Mutating a nanobody against a DUF721 protein

The starting design is a 116-residue nanobody set against a DUF721 domain-containing protein from Burkholderiales. Nothing here is measured: the structures are predicted, and every verdict on binding is inferred from them.

Target sequence: MSPARSLSRTYSLEQAAGEAPALAALMDRARRSRHLLEQVLHRIPPGLRPQVQAGPLDDTQWCLLVSNPSAATKLRHLTPLLLQDLSQLDAQVTGIRIKIQSGGR

Starting nanobody: QVQLQESGGGLVQAGGSLRLSCAASGNTSRITYMGWYRQAPGKEREFVAGIEGGGTLYADSVKGRFTISRDNAKNTVYLQMNSLKPEDTAVYYCAALEDDYTRVYWGQGTQVTVSS

Predicted starting complex, target first:
């Protein structure tokens, strides 16, 4: 398959300059999302943890990814506790969406 | 815009029963989940029981003793607590969630005290 980058060094520098702030913001949001999950992981039973992954993070909406509908139901019941913890951590998250991975049901 | 009001708490002897109620008022049309949580002194708040779309889930510590039910016409959820133990002593909180975008509402709590 073609590599993601096939541009010359000149085009890559221009592309990097135009993309660097967006890429940095995306990476920062991904790191923040994983950090939030770590901070509330104690609320999630050990058996459920492998089925939960950090997902997209908007300014106030946080997505958690789950592997199947049963995991989604269990995690939804924990959502009030997660949001309470995040509020006490001043995380600015006011809502959690739960989305089943595309490979799931 | 949604308010939750718990009632039914009190003092009861071990082995006894109590029935908690949580009435939701305000803009309740988007409320799809309601549940009960509890917090004992010096402990973190924990999940007790939840109901959504007729499906229920219970914490292991209360399975077989507690029953959650809901009257959608009254936007009220109930927790029937049987075979109560001193370990069940806590402030019980009702919570409600909106549909696909989770917005949480909490009640003020009701005290349940189980004496041995």
């Amino acid at each position: 398959m073609s590599p993601a980058r096939s541009l010359s060094r000149t085009y890559s520098l221009e592309q990097a300059a135009g993309e660097a702030p967006a890429l940095a913001a995306l990476m920062d949001r991904a790191r923040r999302s994983r950090h939030l999950l770590e901070q509330v992981l104690h609320r999630i039973p050990p058996g459920l943890r492998p089925q939960v992954q950090a997902g997209p993070l908007d300014d106030t909406q946080w997505c958690l990814l789950v592997s199947n509908p049963s995991a989604a139901t269990k995690l939804r019941h924990l959502t009030p506790l997660l949001l309470q913890d995040l509020s006490q951590l001043d995380a600015q998250v006011t809502g959690i969406r739960i989305k089943i991975q595309s490979g799931g049901r | 815009q949604v308010q939750l009001q718990e009632s039914g708490g009190g003092l009861v002897q071990a082995g006894g029963s109590l029935r908690l109620s949580c009435a939701a008022s305000g803009n309740t049309s988007r409320i799809t989940y309601m549940g009960w949580y509890r917090q004992a002194p010096g402990k973190e708040r924990e999940f007790v029981a939840g109901i959504e779309g007729g499906g229920t889930l219970y914490a292991d510590s209360v399975k077989g003793r507690f029953t959650i039910s809901r009257d959608n016409a009254k936007n009220t959820v109930y927790l029937q607590m049987n075979s109560l133990k001193p370990e069940d002593t806590a402030v019980y909180y009702c919570a409600a969630l909106e549909d696909d975008y989770t917005r949480v509402y909490w009640g003020q709590g009701t005290q349940v005290t189980v004496s041995s």

Numbering runs sequentially along each chain, without an antibody scheme. The nanobody's framework and CDR loops lie against the helical target residues Arg76, His77, Pro80 and Leu81. Binder Glu44 and Glu52 form salt bridges with target Arg43 and Arg76, respectively, while CDR3 reaches a target strand at Ile96. Each mutant is made from and compared with the baseline, the best design so far.

Problem: What happens with Tyr33Ser in CDR1 and Arg103Lys in CDR3?

Solution: The calculation strongly favors this mutant, which becomes the baseline. Tyr33 rested on target His77, whereas the small serine only grazes Arg76 and His77. Lys103 gives up arginine's faint touch on target Thr94, and packing on target Gln84 and Leu83 is lost elsewhere. These losses do not explain the gain, and neither mutation can be credited alone.

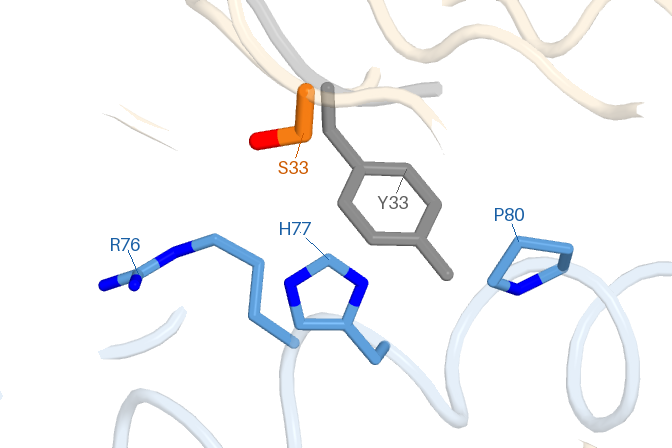
Tyr33Ser beside target Arg76, His77 and Pro80, with the old side chain gray, the new one orange and target residues blue. Each close-up shows one of several predicted models, with close polar atoms joined by dashes; the text goes by what most predictions agree on, which may be fewer bonds.

Problem: How does Val104Leu in CDR3 fare?

Solution: It is expected to hurt badly. Valine sits against target Pro80, but with leucine the model finds no reliable placement for the nanobody. Even one extra carbon may be too much beside this helix.

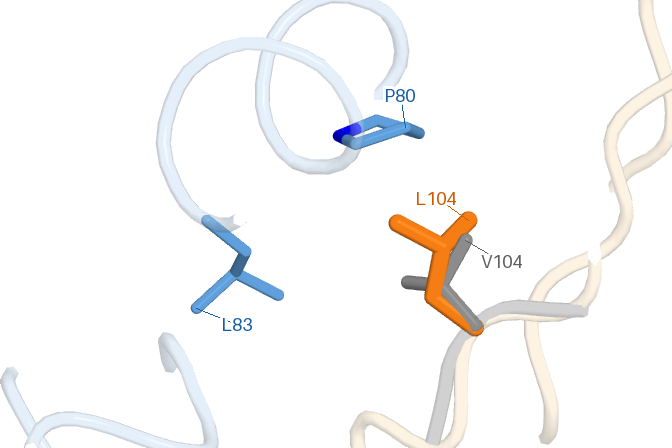
Val104Leu laid onto the earlier pose, with target Pro80 and Leu83.

Problem: What about Leu97Ile and Tyr101Asp, both in CDR3?

Solution: The mutant is expected to be a stronger binder and becomes the baseline. Ile97 keeps leucine's contact with target Pro80 and adds Arg76, perhaps because its earlier branching fits better. Asp101, like the tyrosine, only skims the target strand, while binder Thr102 gains a hydrogen bond to the target's Ile96 backbone. Either mutation could be responsible.

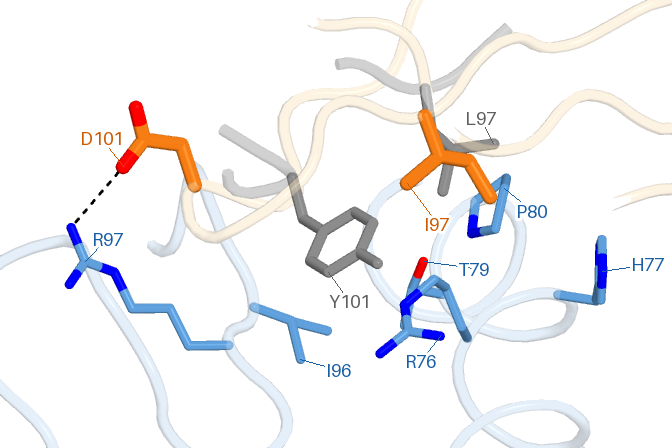
Leu97Ile and Tyr101Asp near target Arg76, Pro80, Ile96 and Arg97.

Problem: Does Leu57Gln in CDR2 make a difference?

Solution: The calculation is indifferent, so the baseline stays. Leucine lies against target Lys74, and glutamine against both Lys74 and His77. This spot apparently accepts a polar side chain as readily as a hydrophobic one.

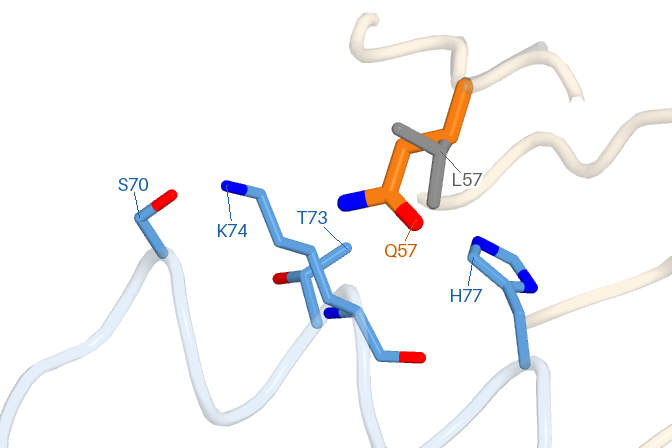
Leu57Gln near target Thr73, Lys74 and His77.

Problem: What follows from Ile97Tyr and Asp101Ser in CDR3?

Solution: The mutant is far less likely to bind, by the model. Ile97 fitted against target Arg76 and Pro80 and Asp101 brushed the strand, but now no dependable pose emerges. Crowding by the aromatic ring is plausible, though the serine may contribute.

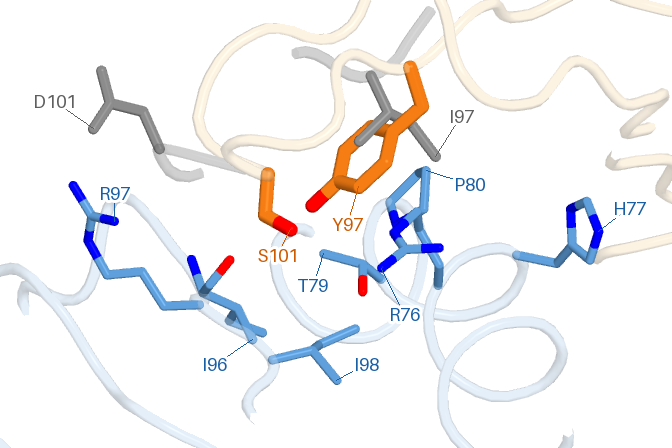
Ile97Tyr and Asp101Ser near target Arg76, Pro80 and Ile96.

Problem: How does Leu57Gln do alongside Asp101Tyr?

Solution: Predicted binding is about level, and neither is kept. Gln57 spreads over target Thr73, Lys74 and His77. Tyr101 packs and hydrogen-bonds with target Arg76 and pairs backbones with Ile96, but binder Thr102 loses its own hold on Ile96. The exchanges may cancel.

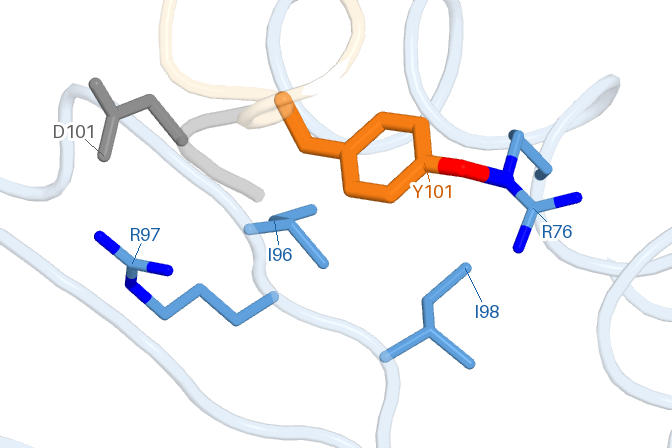
Asp101Tyr near target Arg76, Ile96 and Arg97.

Problem: What does Glu52Gln in CDR2 do?

Solution: The calculation strongly disfavors it. Glutamate lies against target Arg76 in a salt bridge, and with glutamine the pose becomes uncertain. The two are nearly the same shape, which points to the lost negative charge.

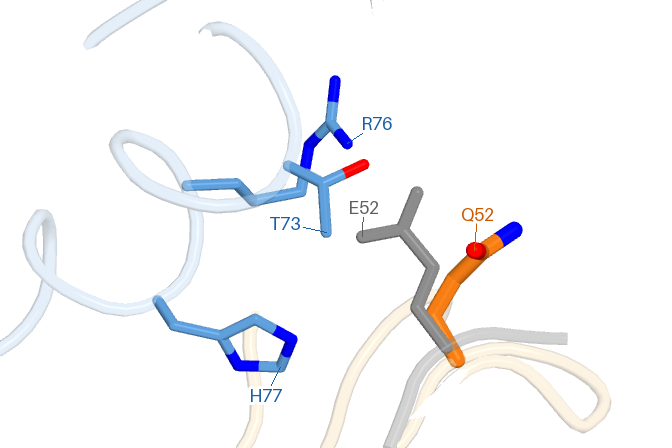
Glu52Gln laid onto the earlier pose, with target Thr73, Arg76 and His77.

Problem: And Asp99Gly with Asp101Tyr in CDR3?

Solution: They are expected neither to help nor to hurt, leaving the baseline in place. Position 99 has no lasting contact before or after, and Tyr101 trades aspartate's light touches for a graze of target Gly95. Neither acid seems essential.

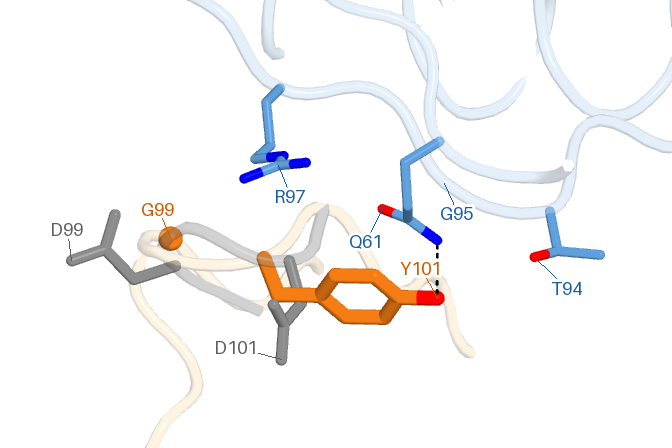
Asp99Gly and Asp101Tyr near target Gln61, Gly95 and Arg97.

Problem: How do Ile51Val and Glu52Tyr in CDR2 compare with the baseline?

Solution: A much weaker binder is expected, with no trustworthy pose. Ile51 only brushed target His77, so suspicion falls on tyrosine, which cannot replace Glu52's salt bridge to target Arg76. Valine's share remains unknown.

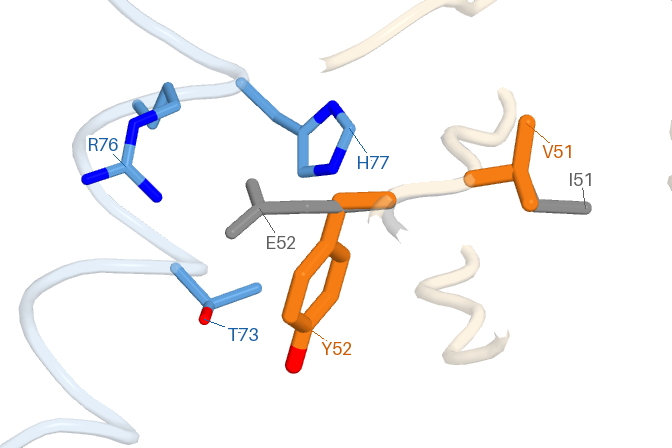
Ile51Val and Glu52Tyr laid onto the earlier pose, with target Arg76 and His77.

Problem: What comes of Ser33Tyr in CDR1 with Glu52His in CDR2?

Solution: Binding is far less likely, by the model, which cannot settle on a pose. Histidine removes the negative partner of target Arg76, while tyrosine restores bulk where serine scarcely met Arg76 and His77. Both may cost something.

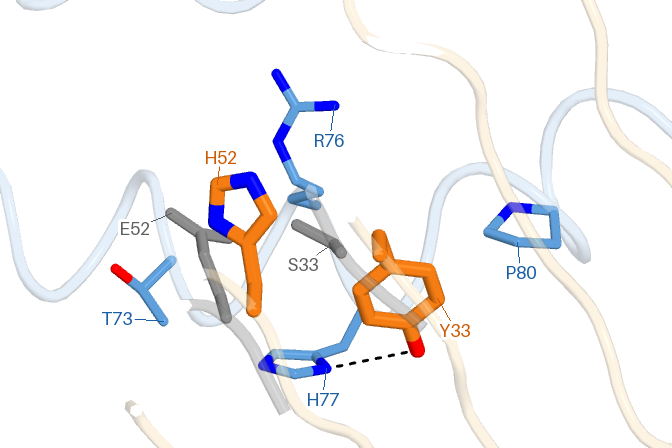
Ser33Tyr and Glu52His near target Arg76, His77 and Pro80.

Problem: What is the effect of Gly50Ala and Leu57Asp in CDR2?

Solution: The prediction hardly moves, so neither is carried forward. Ala50 presses on target His77, which glycine only grazed, and Asp57 leaves target Lys74 to hydrogen-bond with His77. Binder Glu52 also bonds to His77, and binder Phe47 reaches target Leu78. Extra contacts need not improve a design.

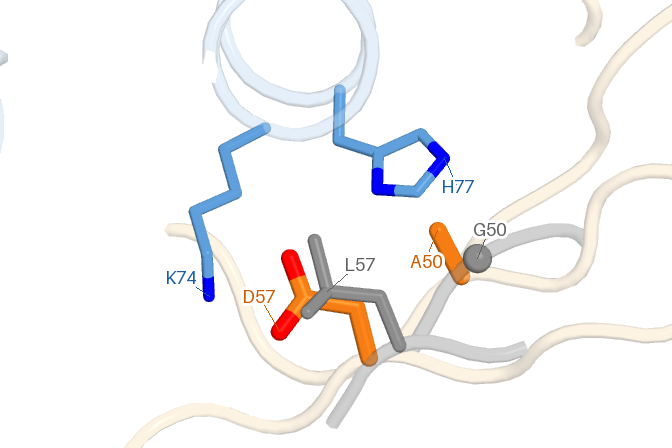
Gly50Ala and Leu57Asp beside target Lys74 and His77.

Problem: Next, what of Ser33Lys in CDR1 and Gly50Met in CDR2?

Solution: The pair is heavily disfavored by the calculation, and no convincing pose remains. Long side chains replace small ones that just reached target His77. They may crowd it, and lysine could also repel nearby target Arg76.

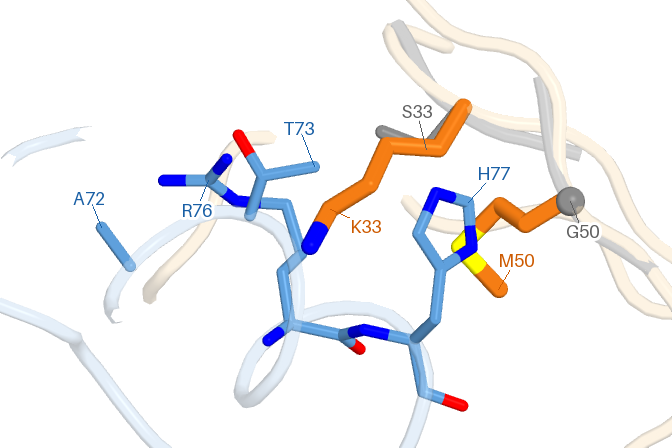
Ser33Lys and Gly50Met laid onto the earlier pose, with target Arg76 and His77.

Problem: How do Ile51Lys in CDR2 and Val104Trp in CDR3 turn out?

Solution: They are expected to hurt greatly. Lys51's backbone bonds to target His77, Trp104 extends from target Pro80 to Leu83, and binder Asp101 gains a salt bridge to target Arg76. However, binder Tyr37 and Ala95 lose target Pro80, and binder Thr102 loses its bond to target Ile96. The large ring may wedge the surfaces apart, though lysine's role is unresolved.

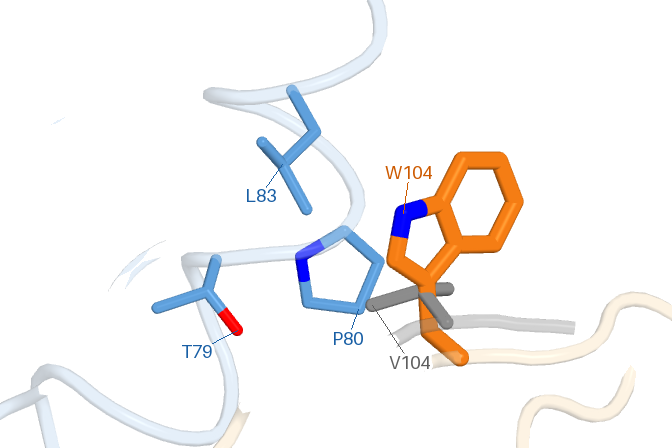
Val104Trp beside target Thr79, Pro80 and Leu83.

Problem: What does Thr102Gly in CDR3 bring?

Solution: It is expected to help, and it becomes the baseline. Threonine lay against target Thr79 and Ile96 and bonded to the Ile96 backbone. Glycine gives up that packing and bonds to Ile96 backbone to backbone. Having no side chain probably lets the loop settle closer to the strand.

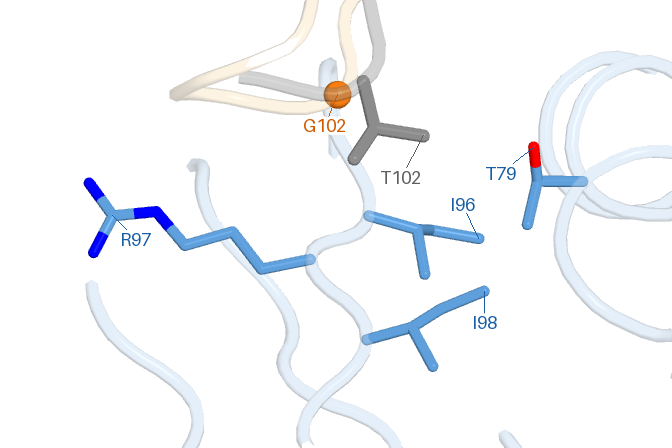
Thr102Gly near target Thr79, Ile96 and Arg97.

Problem: Where do Lys103Gln and Val104Tyr in CDR3 lead?

Solution: This mutant is expected to be a far weaker binder. Gln103 loses lysine's faint contact with target Thr94 and Gly95, while Tyr104 covers target Pro80 and Leu83 as valine now does. Binder Tyr37 and Ala95 again lose Pro80, and Gly102 loses its backbone bond. The resemblance to the tryptophan mutant implicates bulk at 104.

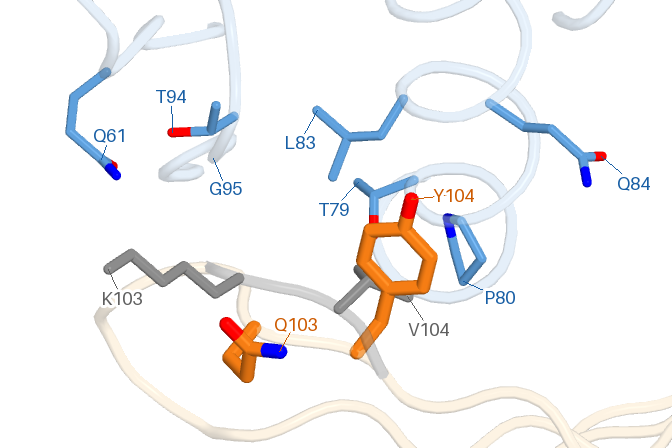
Lys103Gln and Val104Tyr near target Pro80, Leu83, Thr94 and Gly95.

Problem: What about Leu57His in CDR2 with Asp100Glu in CDR3?

Solution: The model finds binding about as likely as before, and the baseline stands. His57 adds target Thr73 to leucine's contacts with Lys74 and His77. Glu100 merely brushes target Arg97, to which Asp100's backbone was bonded. Both positions look tolerant.

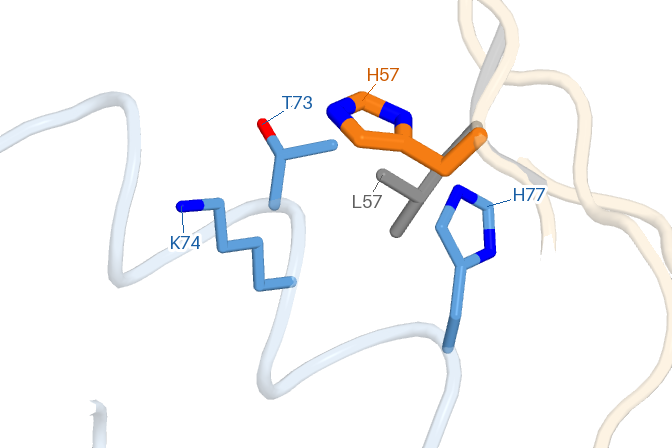
Leu57His near target Thr73, Lys74 and His77.

Problem: How do Glu52Ser in CDR2 and Lys103His in CDR3 fare?

Solution: The calculation disfavors them by a wide margin. The nanobody adopts a different pose, with Ser52 at target Leu26 and His103 skimming target Ser8 and Tyr11. Losing the salt bridge to target Arg76 probably helps dislodge it, in keeping with the other Glu52 mutants.

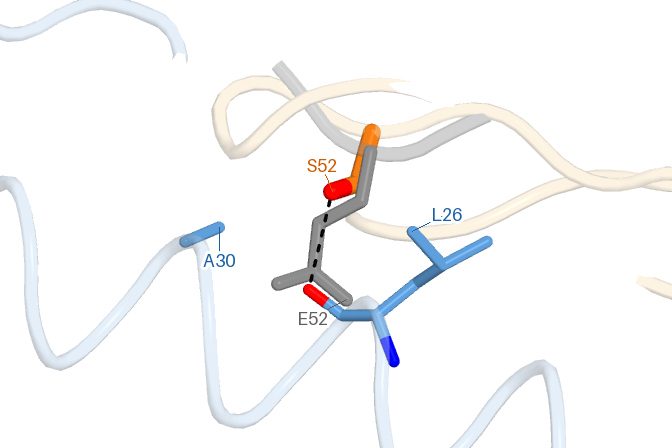
Glu52Ser with the old binder laid onto the new pose, near target Leu26 and Ala30.

Problem: What results from Ile51Pro in CDR2 and Gly102Phe in CDR3?

Solution: Binding is much less likely, by the model. Pro51 packs and forms a backbone bond with target His77, which isoleucine only grazed, yet neighboring Glu52 loses its salt bridge to target Arg76. Phe102 leans on target Arg97 and forfeits glycine's bond to Ile96. Either loss could explain the drop.

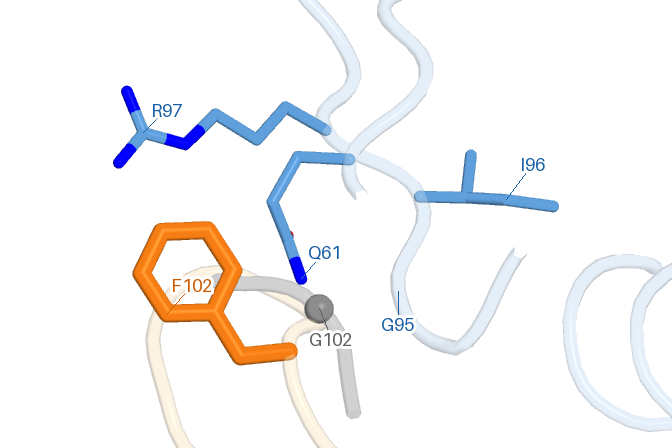
Gly102Phe near target Gly95, Ile96 and Arg97.

The best design is therefore the Thr102Gly mutant, which also carries Tyr33Ser, Leu97Ile, Tyr101Asp and Arg103Lys. Its interface is confidently modelled, and the calculation greatly favors it over the start.

Final nanobody: QVQLQESGGGLVQAGGSLRLSCAASGNTSRITSMGWYRQAPGKEREFVAGIEGGGTLYADSVKGRFTISRDNAKNTVYLQMNSLKPEDTAVYYCAAIEDDDGKVYWGQGTQVTVSS

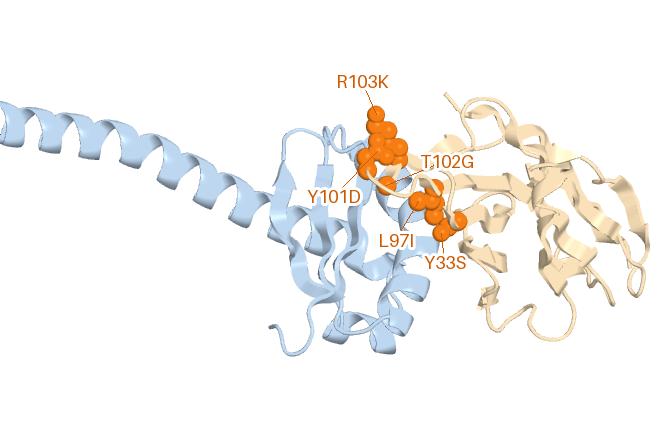
The final complex, target pale blue and binder pale orange, with side chains that differ from the start as orange spheres.

The predictions favor a binder that offers target Arg76 a negative charge, as Glu52 does, and surrounds target Pro80 with compact hydrophobic side chains: Ala95, Ile97 and Val104. They favor glycine at binder position 102, pairing backbones with target Ile96, and probably a small residue at 33. The framework supplies further contacts, untested by mutation: binder Tyr37, Phe47 and Trp106 cover the target's His77 to Leu81 stretch, and binder Glu44 and Arg45 engage target Arg43.

Binder positions 57 and 99 to 101 appear more forgiving. The calculation disfavors every mutant that replaces Glu52 or enlarges Val104, and it suggests caution with bulk at binder positions 33, 50, 97 and 102, although those larger side chains appear only in paired mutations.